# Mutating a minibinder against Fas associated via death domain

The target was Fas associated via death domain S homeolog, from Pipidae.

Target sequence: MDLQVMLLQISNKLNDTEVGSLKFLCWKLGKRRLESVQSATDLFSLLQERREISEENVDSLMQLLGSIKRDDLVTEVAEYKTKYIGDSLAPGTQERDPLDDAFDVICDNVGKDWKMLVRRLGVTDVTIERIVGANPSNMREQLYQCLRSWKKDKGDKANMENLLQTLLGCKMKLVYEKVLQKLNSGNS

Starting binder: SLSKKEIKEIIKIFAKKYADDFVKFLPALNELWYMSEMEDEDFMELVLNNIPEEYKEKIEFFRKLFAQ

Here is the predicted structure of the unmutated complex.
Amino acid sequence: MDLQVMLLQISNKLNDTEVGSLKFLCWKLGKRRLESVQSATDLFSLLQERREISEENVDSLMQLLGSIKRDDLVTEVAEYKTKYIGDSLAPGTQERDPLDDAFDVICDNVGKDWKMLVRRLGVTDVTIERIVGANPSNMREQLYQCLRSWKKDKGDKANMENLLQTLLGCKMKLVYEKVLQKLNSGNS
Amino acid sequence: SLSKKEIKEIIKIFAKKYADDFVKFLPALNELWYMSEMEDEDFMELVLNNIPEEYKEKIEFFRKLFAQ
Repeated sequence: MDLQVMLLQISNKLNDTEVGSLKFLCWKLGKRRLESVQSATDLFSLLQERREISEENVDSLMQLLGSIKRDDLVTEVAEYKTKYIGDSLAPGTQERDPLDDAFDVICDNVGKDWKMLVRRLGVTDVTIERIVGANPSNMREQLYQCLRSWKKDKGDKANMENLLQTLLGCKMKLVYEKVLQKLNSGNS
Repeated sequence: SLSKKEIKEIIKIFAKKYADDFVKFLPALNELWYMSEMEDEDFMELVLNNIPEEYKEKIEFFRKLFAQ
């Protein structure tokens, strides 16, 4: 199931009063930004733009829904999480994939040549154009979603070794070194 | 428009009225927030200083969760 379909299903079960409650809990995002939010769908789009909700993490959504006593909706999101994200937060483990840390470094340091990188990883032009169209004027998110698409599509070949070799092949040595620095800090 | 003093008194009234109903407290605060001309951080500090501690902890959780 697609994340957007799940978010739409949740949004259809929230009333305007509940949306107001959620907007207030999200006050840190800014009154001006939240003023234009008229629906749960608008709010969820804003949360996605700020990466508070993603295909990898819906935990903040569950916290929000639980705080307004919609445990029925928390259960729906938790079922989505288990089925389509995997319960990577098993008790007693920290489950951040090192690739996600590398993706953050790449998104922060790869500029105009980002399409060359994702094409060399094997992301198709059809996928790139779909993601660009879905994320207008947001190059960081466009790059991030392409990297996520690569991780999903390549399975075992979407690993750190292939990512690092591709960075060097694109002559992005500074980005390669920053990824290694991030991984050594996290592993040390 | 509402003065800071008036906003503070309304927050206290809502805190008493909704003392055991956080879910109803939130939309009341949201409406007051959009009626306020206070800066976001000033409004929030006024709220946090005039509500029950358990409500403060819940709101501060999301303050930290969404901090950049």

All structures and binding outcomes here were predicted, and none was measured.

## Step 1: Y34M/F62H

Binder Y34 lay against target K23, K31 and E35, and binder F62 against target L25, Q63, L64 and S67. Predicted binding was greatly reduced. M34 traded target K23 for L34, while H62 kept its neighbors and hydrogen-bonded to S67. Burying polar histidine beside leucines may have been costly, though this step alone could not separate the mutations.

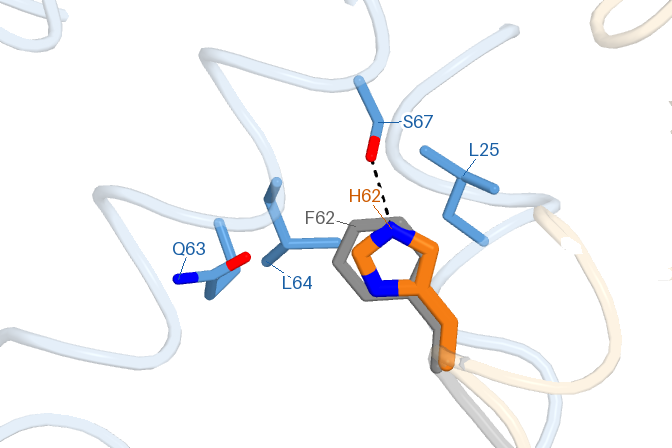
F62H, with the old binder overlaid on the new pose: old side chain gray, new orange, and target L25, Q63, L64 and S67 blue. Throughout, dashed lines are the polar contacts of just the one model drawn; the text goes by what most predictions agree on, which may be fewer bonds.

## Step 2: I59L

Binder I59 only grazed target F24 and W27. Predicted binding was essentially unchanged. L59 settled against F24, but binder L26 lost that contact and binder F66 lost target L29, possibly offsetting the gain. The starting design remained the parent.

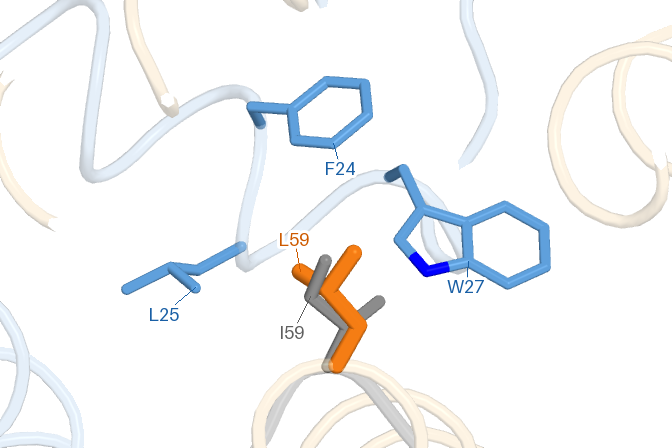
I59L with target F24, L25 and W27.

## Step 3: V23D/F66W

Binder V23 touched target I68 and K69, while binder F66 nestled among target C26, K28, L29, L47, E52 and L64. The variant ranked far lower. D23 made only glancing contacts, and W66 lost target L29 but reached S60 and hydrogen-bonded to the L25 backbone. Either a charge beside I68 or an oversized ring could have been responsible.

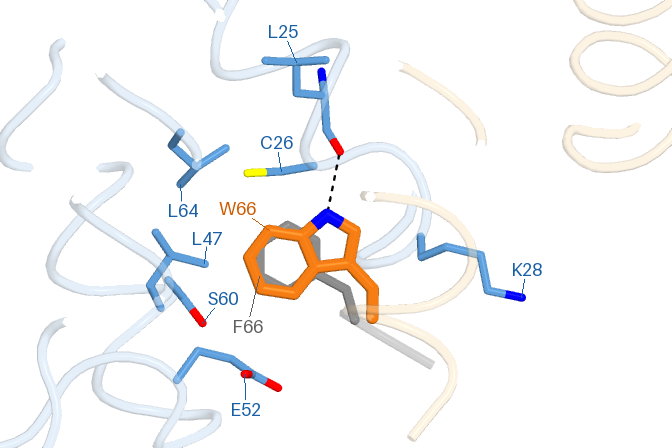
F66W among target L25, C26, K28, L47, E52, S60 and L64.

## Step 4: F66Y

This mutation added a hydroxyl to binder F66 in its largely hydrophobic pocket. The predicted effect was negative. Y66 lost target L64, although it gained a backbone hydrogen bond with target R50. The pocket seemed to prefer a ring without a polar tip.

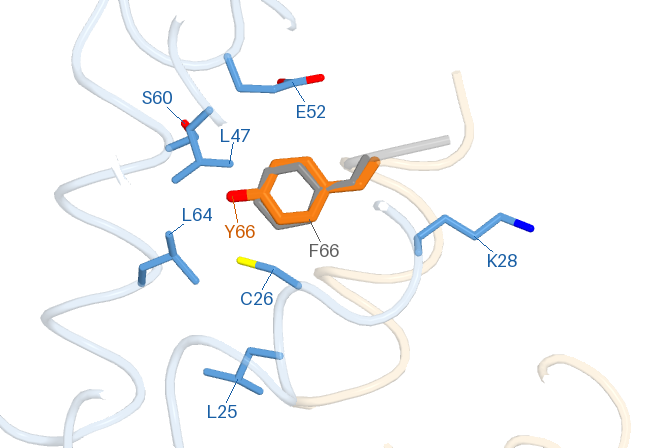
F66Y among target L25, C26, K28, L47, E52, S60 and L64.

## Step 5: Y34M

Binder Y34, which touched target K23, K31 and E35, was now replaced alone. Predicted binding improved, and the variant became the parent. M34 contacted target K31, L34 and E35, with a backbone hydrogen bond to K31. Flexible methionine probably suited the leucine and the aliphatic stem of the lysine. The result also implicated F62H in the loss at step 1.

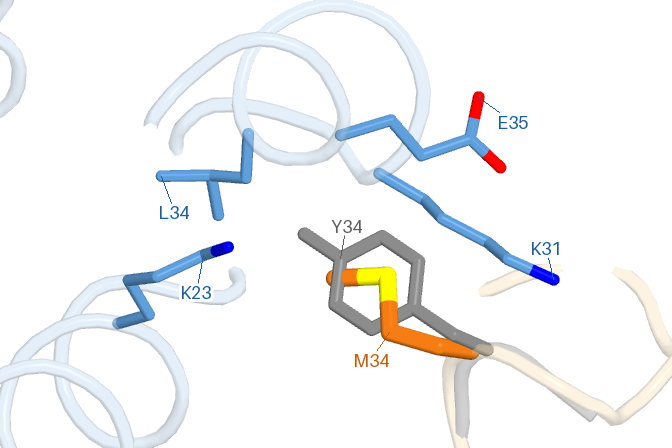
Y34M with target K23, K31, L34 and E35, the old binder overlaid on the new pose.

## Step 6: K64N/F66N

Binder K64 had no lasting target contact, whereas F66 filled the pocket around target L47 and L64. The pair underperformed badly in silico. N64 remained unengaged, and N66 retained only target L29. Lost hydrophobic packing at position 66 was the likelier cause.

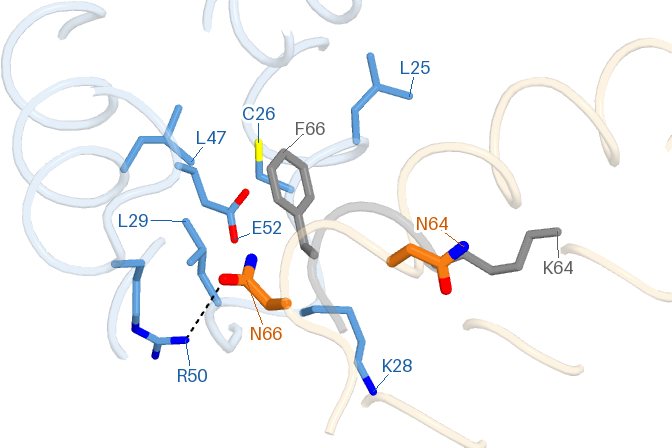
F66N and K64N with target L25, C26, K28, L29, L47, R50 and E52.

## Step 7: F22H/L29E

Binder F22 brushed target L25 and S67, and binder L29 rested on target F24. These mutations were predicted to impair binding severely. The variant could not be placed reliably on the target, so its contacts were unknown. Polar replacements might have disturbed the interface or the binder's own core.

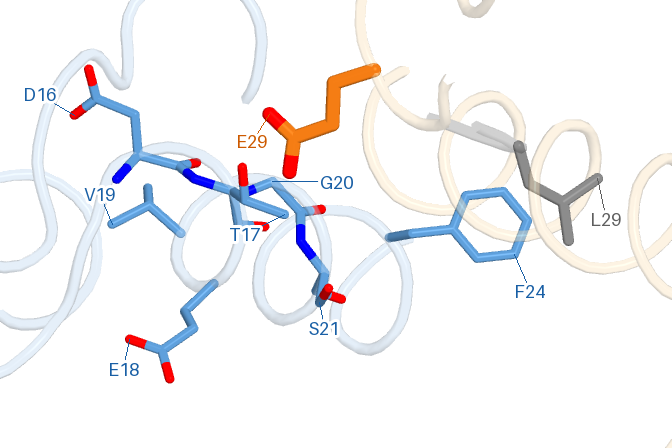
L29E overlaid on the earlier design's pose, with target D16, T17, E18, V19, G20, S21 and F24.

## Step 8: M34Y/L65F

Binder M34 met target K31, L34 and E35, and binder L65 touched target S60. Predicted binding fell sharply. Y34 kept those neighbors but exchanged the hydrogen bond to K31 for one to the target L34 backbone, while F65 still touched only S60. Undoing step 5 probably explained part of the loss, and the contacts did not clearly explain the rest.

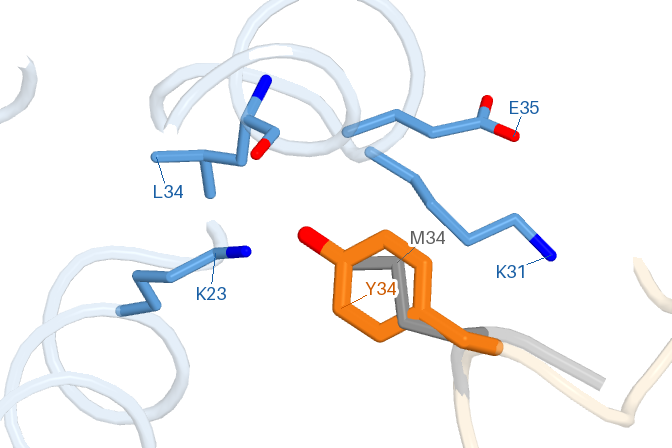
M34Y with target K23, K31, L34 and E35.

## Step 9: L26A/M34F

In the parent, L26 touched target S21 and L25, and M34 lay against target K31, L34 and E35. The variant ranked higher, and both mutations were carried forward. A26 contacted target S21 and F24, while F34 added target K23 but lost the backbone hydrogen bond. Binder F22 now reached target L25. Alanine may have let the helix resettle while phenylalanine covered more surface, but neither was tested alone.

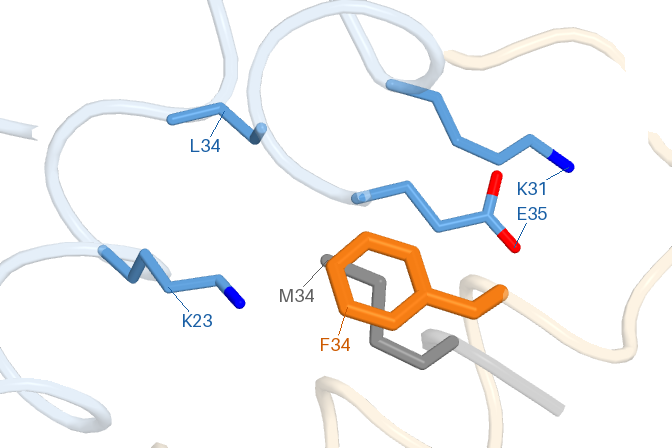
M34F with target K23, K31, L34 and E35.

## Step 10: V23L

Binder V23 now touched target T17, E18 and I68. The predicted effect was about neutral, so valine stayed. L23 lost T17 and gained a backbone hydrogen bond to target S21, suggesting room for either aliphatic side chain.

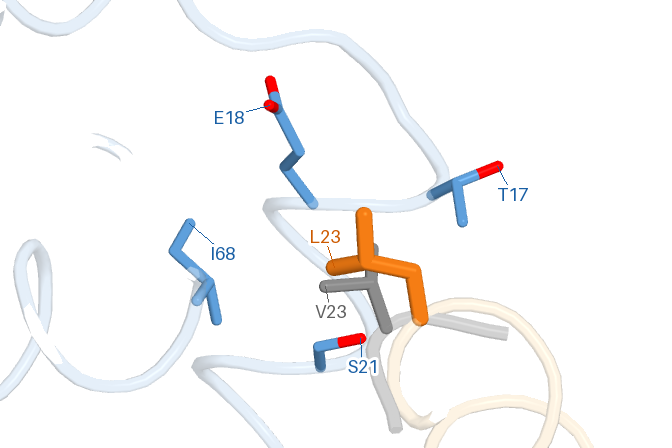
V23L with target T17, E18, S21 and I68.

## Step 11: P27A/W33Y

Binder P27 sat against target G20 and S21, and binder W33 against target W27, K31 and L34. This variant outperformed the parent in silico and replaced it. A27 touched target T17 and G20, while Y33 gave up L34 but kept W27, K31 and the backbone hydrogen bond to K31. Removing proline may have relaxed the helix, or the smaller ring may have fitted more easily.

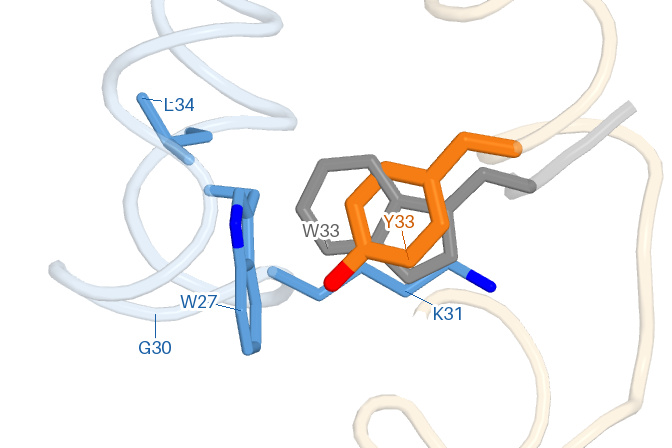
W33Y with target W27, G30, K31 and L34.

## Step 12: K24T/F66G

Binder K24 skimmed target T17, and F66 still occupied its pocket. Predicted binding was reduced. T24 remained peripheral, and G66 made only a backbone hydrogen bond to target E52. Removing the ring was the probable cause, perhaps cushioned by binder L65 reaching target C26 and E52.

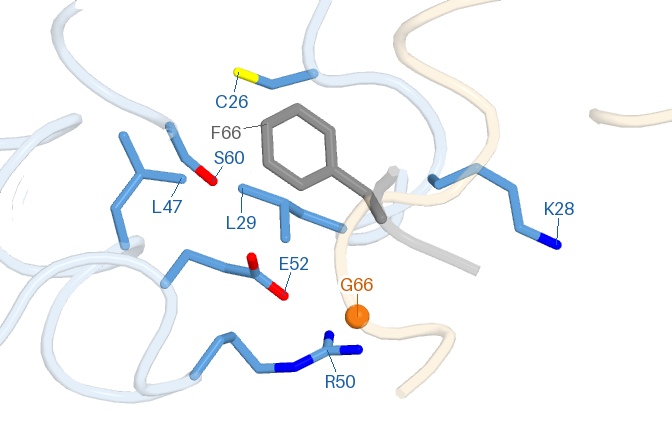
F66G with target C26, K28, L29, L47, R50, E52 and S60.

## Step 13: L29N/F62M

Binder L29 touched target F24, and binder F62 spanned target L25, Q63, L64 and S67. The predicted effect was strongly negative. N29 still met F24, while M62 kept only the two leucines. An amide against an aromatic ring, thinner coverage at position 62, or both could have accounted for this.

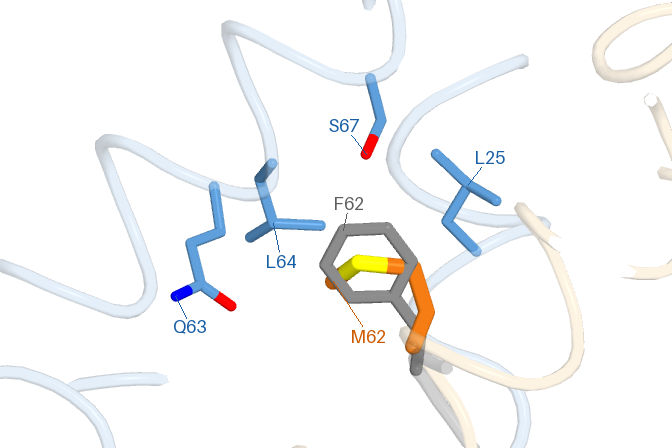
F62M with target L25, Q63, L64 and S67.

## Step 14: A26L/F66N

Binder A26 contacted target S21 and F24, and F66 sat in the pocket by target L47. The variant ranked far below the parent. L26 gained target L25 as binder F22 lost it. N66 hydrogen-bonded to the L25 backbone but lay against only target K28. As in step 6, the vacated pocket was the leading suspect.

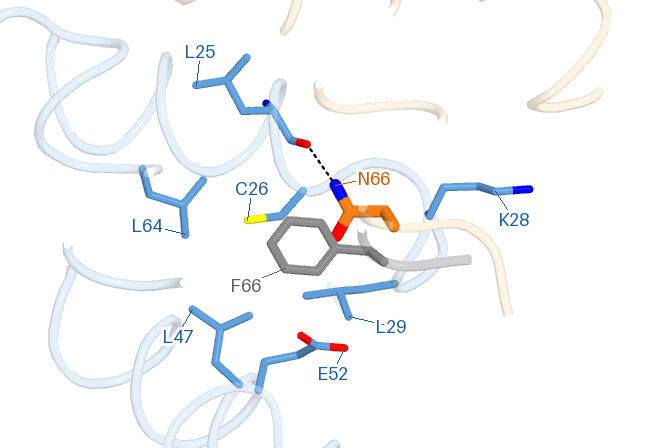
F66N with target L25, C26, K28, L29, L47, E52 and L64.

## Step 15: A27L/F61N

Binder A27 faced target T17 and G20, and binder F61 leaned on target Q63. Together the mutations were predicted to impair binding greatly. L27 kept the same partners, N61 hydrogen-bonded to Q63, and binder N30 lost target G20. Leucine may have crowded the close approach to G20, or the hydrogen bond may have been a poor substitute for aromatic packing.

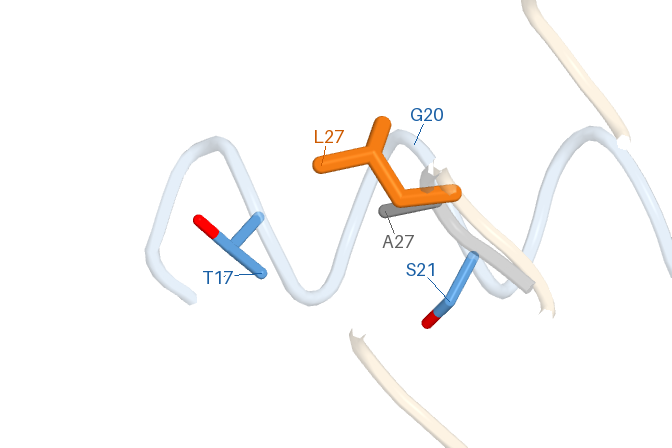
A27L with target T17, G20 and S21.

## Step 16: N30G/Y33F

Binder N30 touched target G20, K23 and F24, and binder Y33 touched target W27 and K31. Predicted binding was about the same, and the parent was retained. G30 nearly lost contact, but F33 added F24, and binder M38 and D40 gained hydrogen bonds with K31. Gains and losses may have balanced.

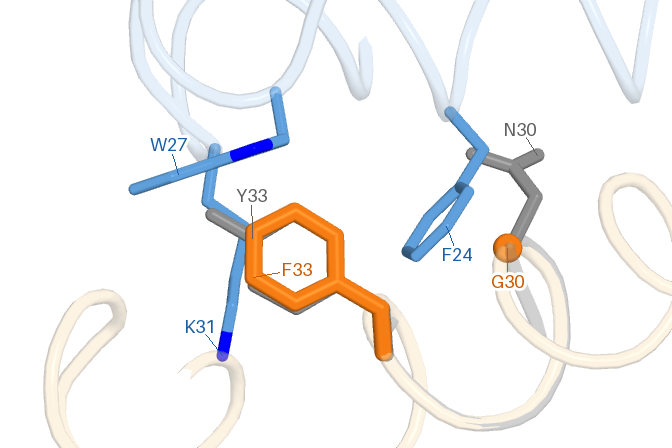
Y33F and N30G with target F24, W27 and K31, the old binder overlaid on the new pose.

## The resulting design: L26A/P27A/W33Y/Y34F

The best design came from step 11, and its predicted binding was greatly improved over the start, with a confidently modelled interface.

Final binder: SLSKKEIKEIIKIFAKKYADDFVKFAAALNELYFMSEMEDEDFMELVLNNIPEEYKEKIEFFRKLFAQ

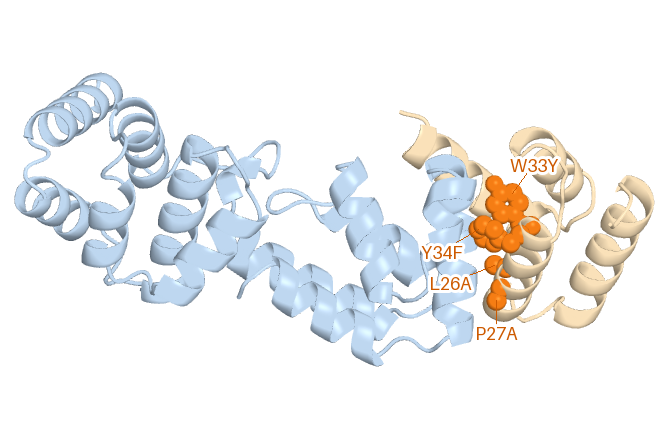
The final complex, with the target pale blue, the binder pale orange and side chains that differ from the start as orange spheres.

## What the predictions favored

On the binder's fourth helix, the predictions favored phenylalanine at 66, in the pocket lined by target C26, L29, L47 and L64, and at 62, against target L25 and L64. Every variant that replaced either ranked lower, though most carried a second mutation. Binder F61 and L65 also appeared worth keeping, on weaker evidence.

On the second helix, they favored alanines at 26 and 27 near target G20 and S21, each adopted alongside another mutation. Position 23 accepted valine or leucine, and position 33 held various aromatic rings against target W27 and K31. Position 34 did best with nonpolar methionine or phenylalanine. The third helix, never mutated, supplied M44 against target F24 and W27, and a salt bridge from E41 to target K28.

The predictions argued against polar or charged replacements at binder 62 and 66, and less certainly at 23, 29 and 61. New hydrogen bonds did not rescue predicted binding in variants that gave up the phenylalanines of the fourth helix.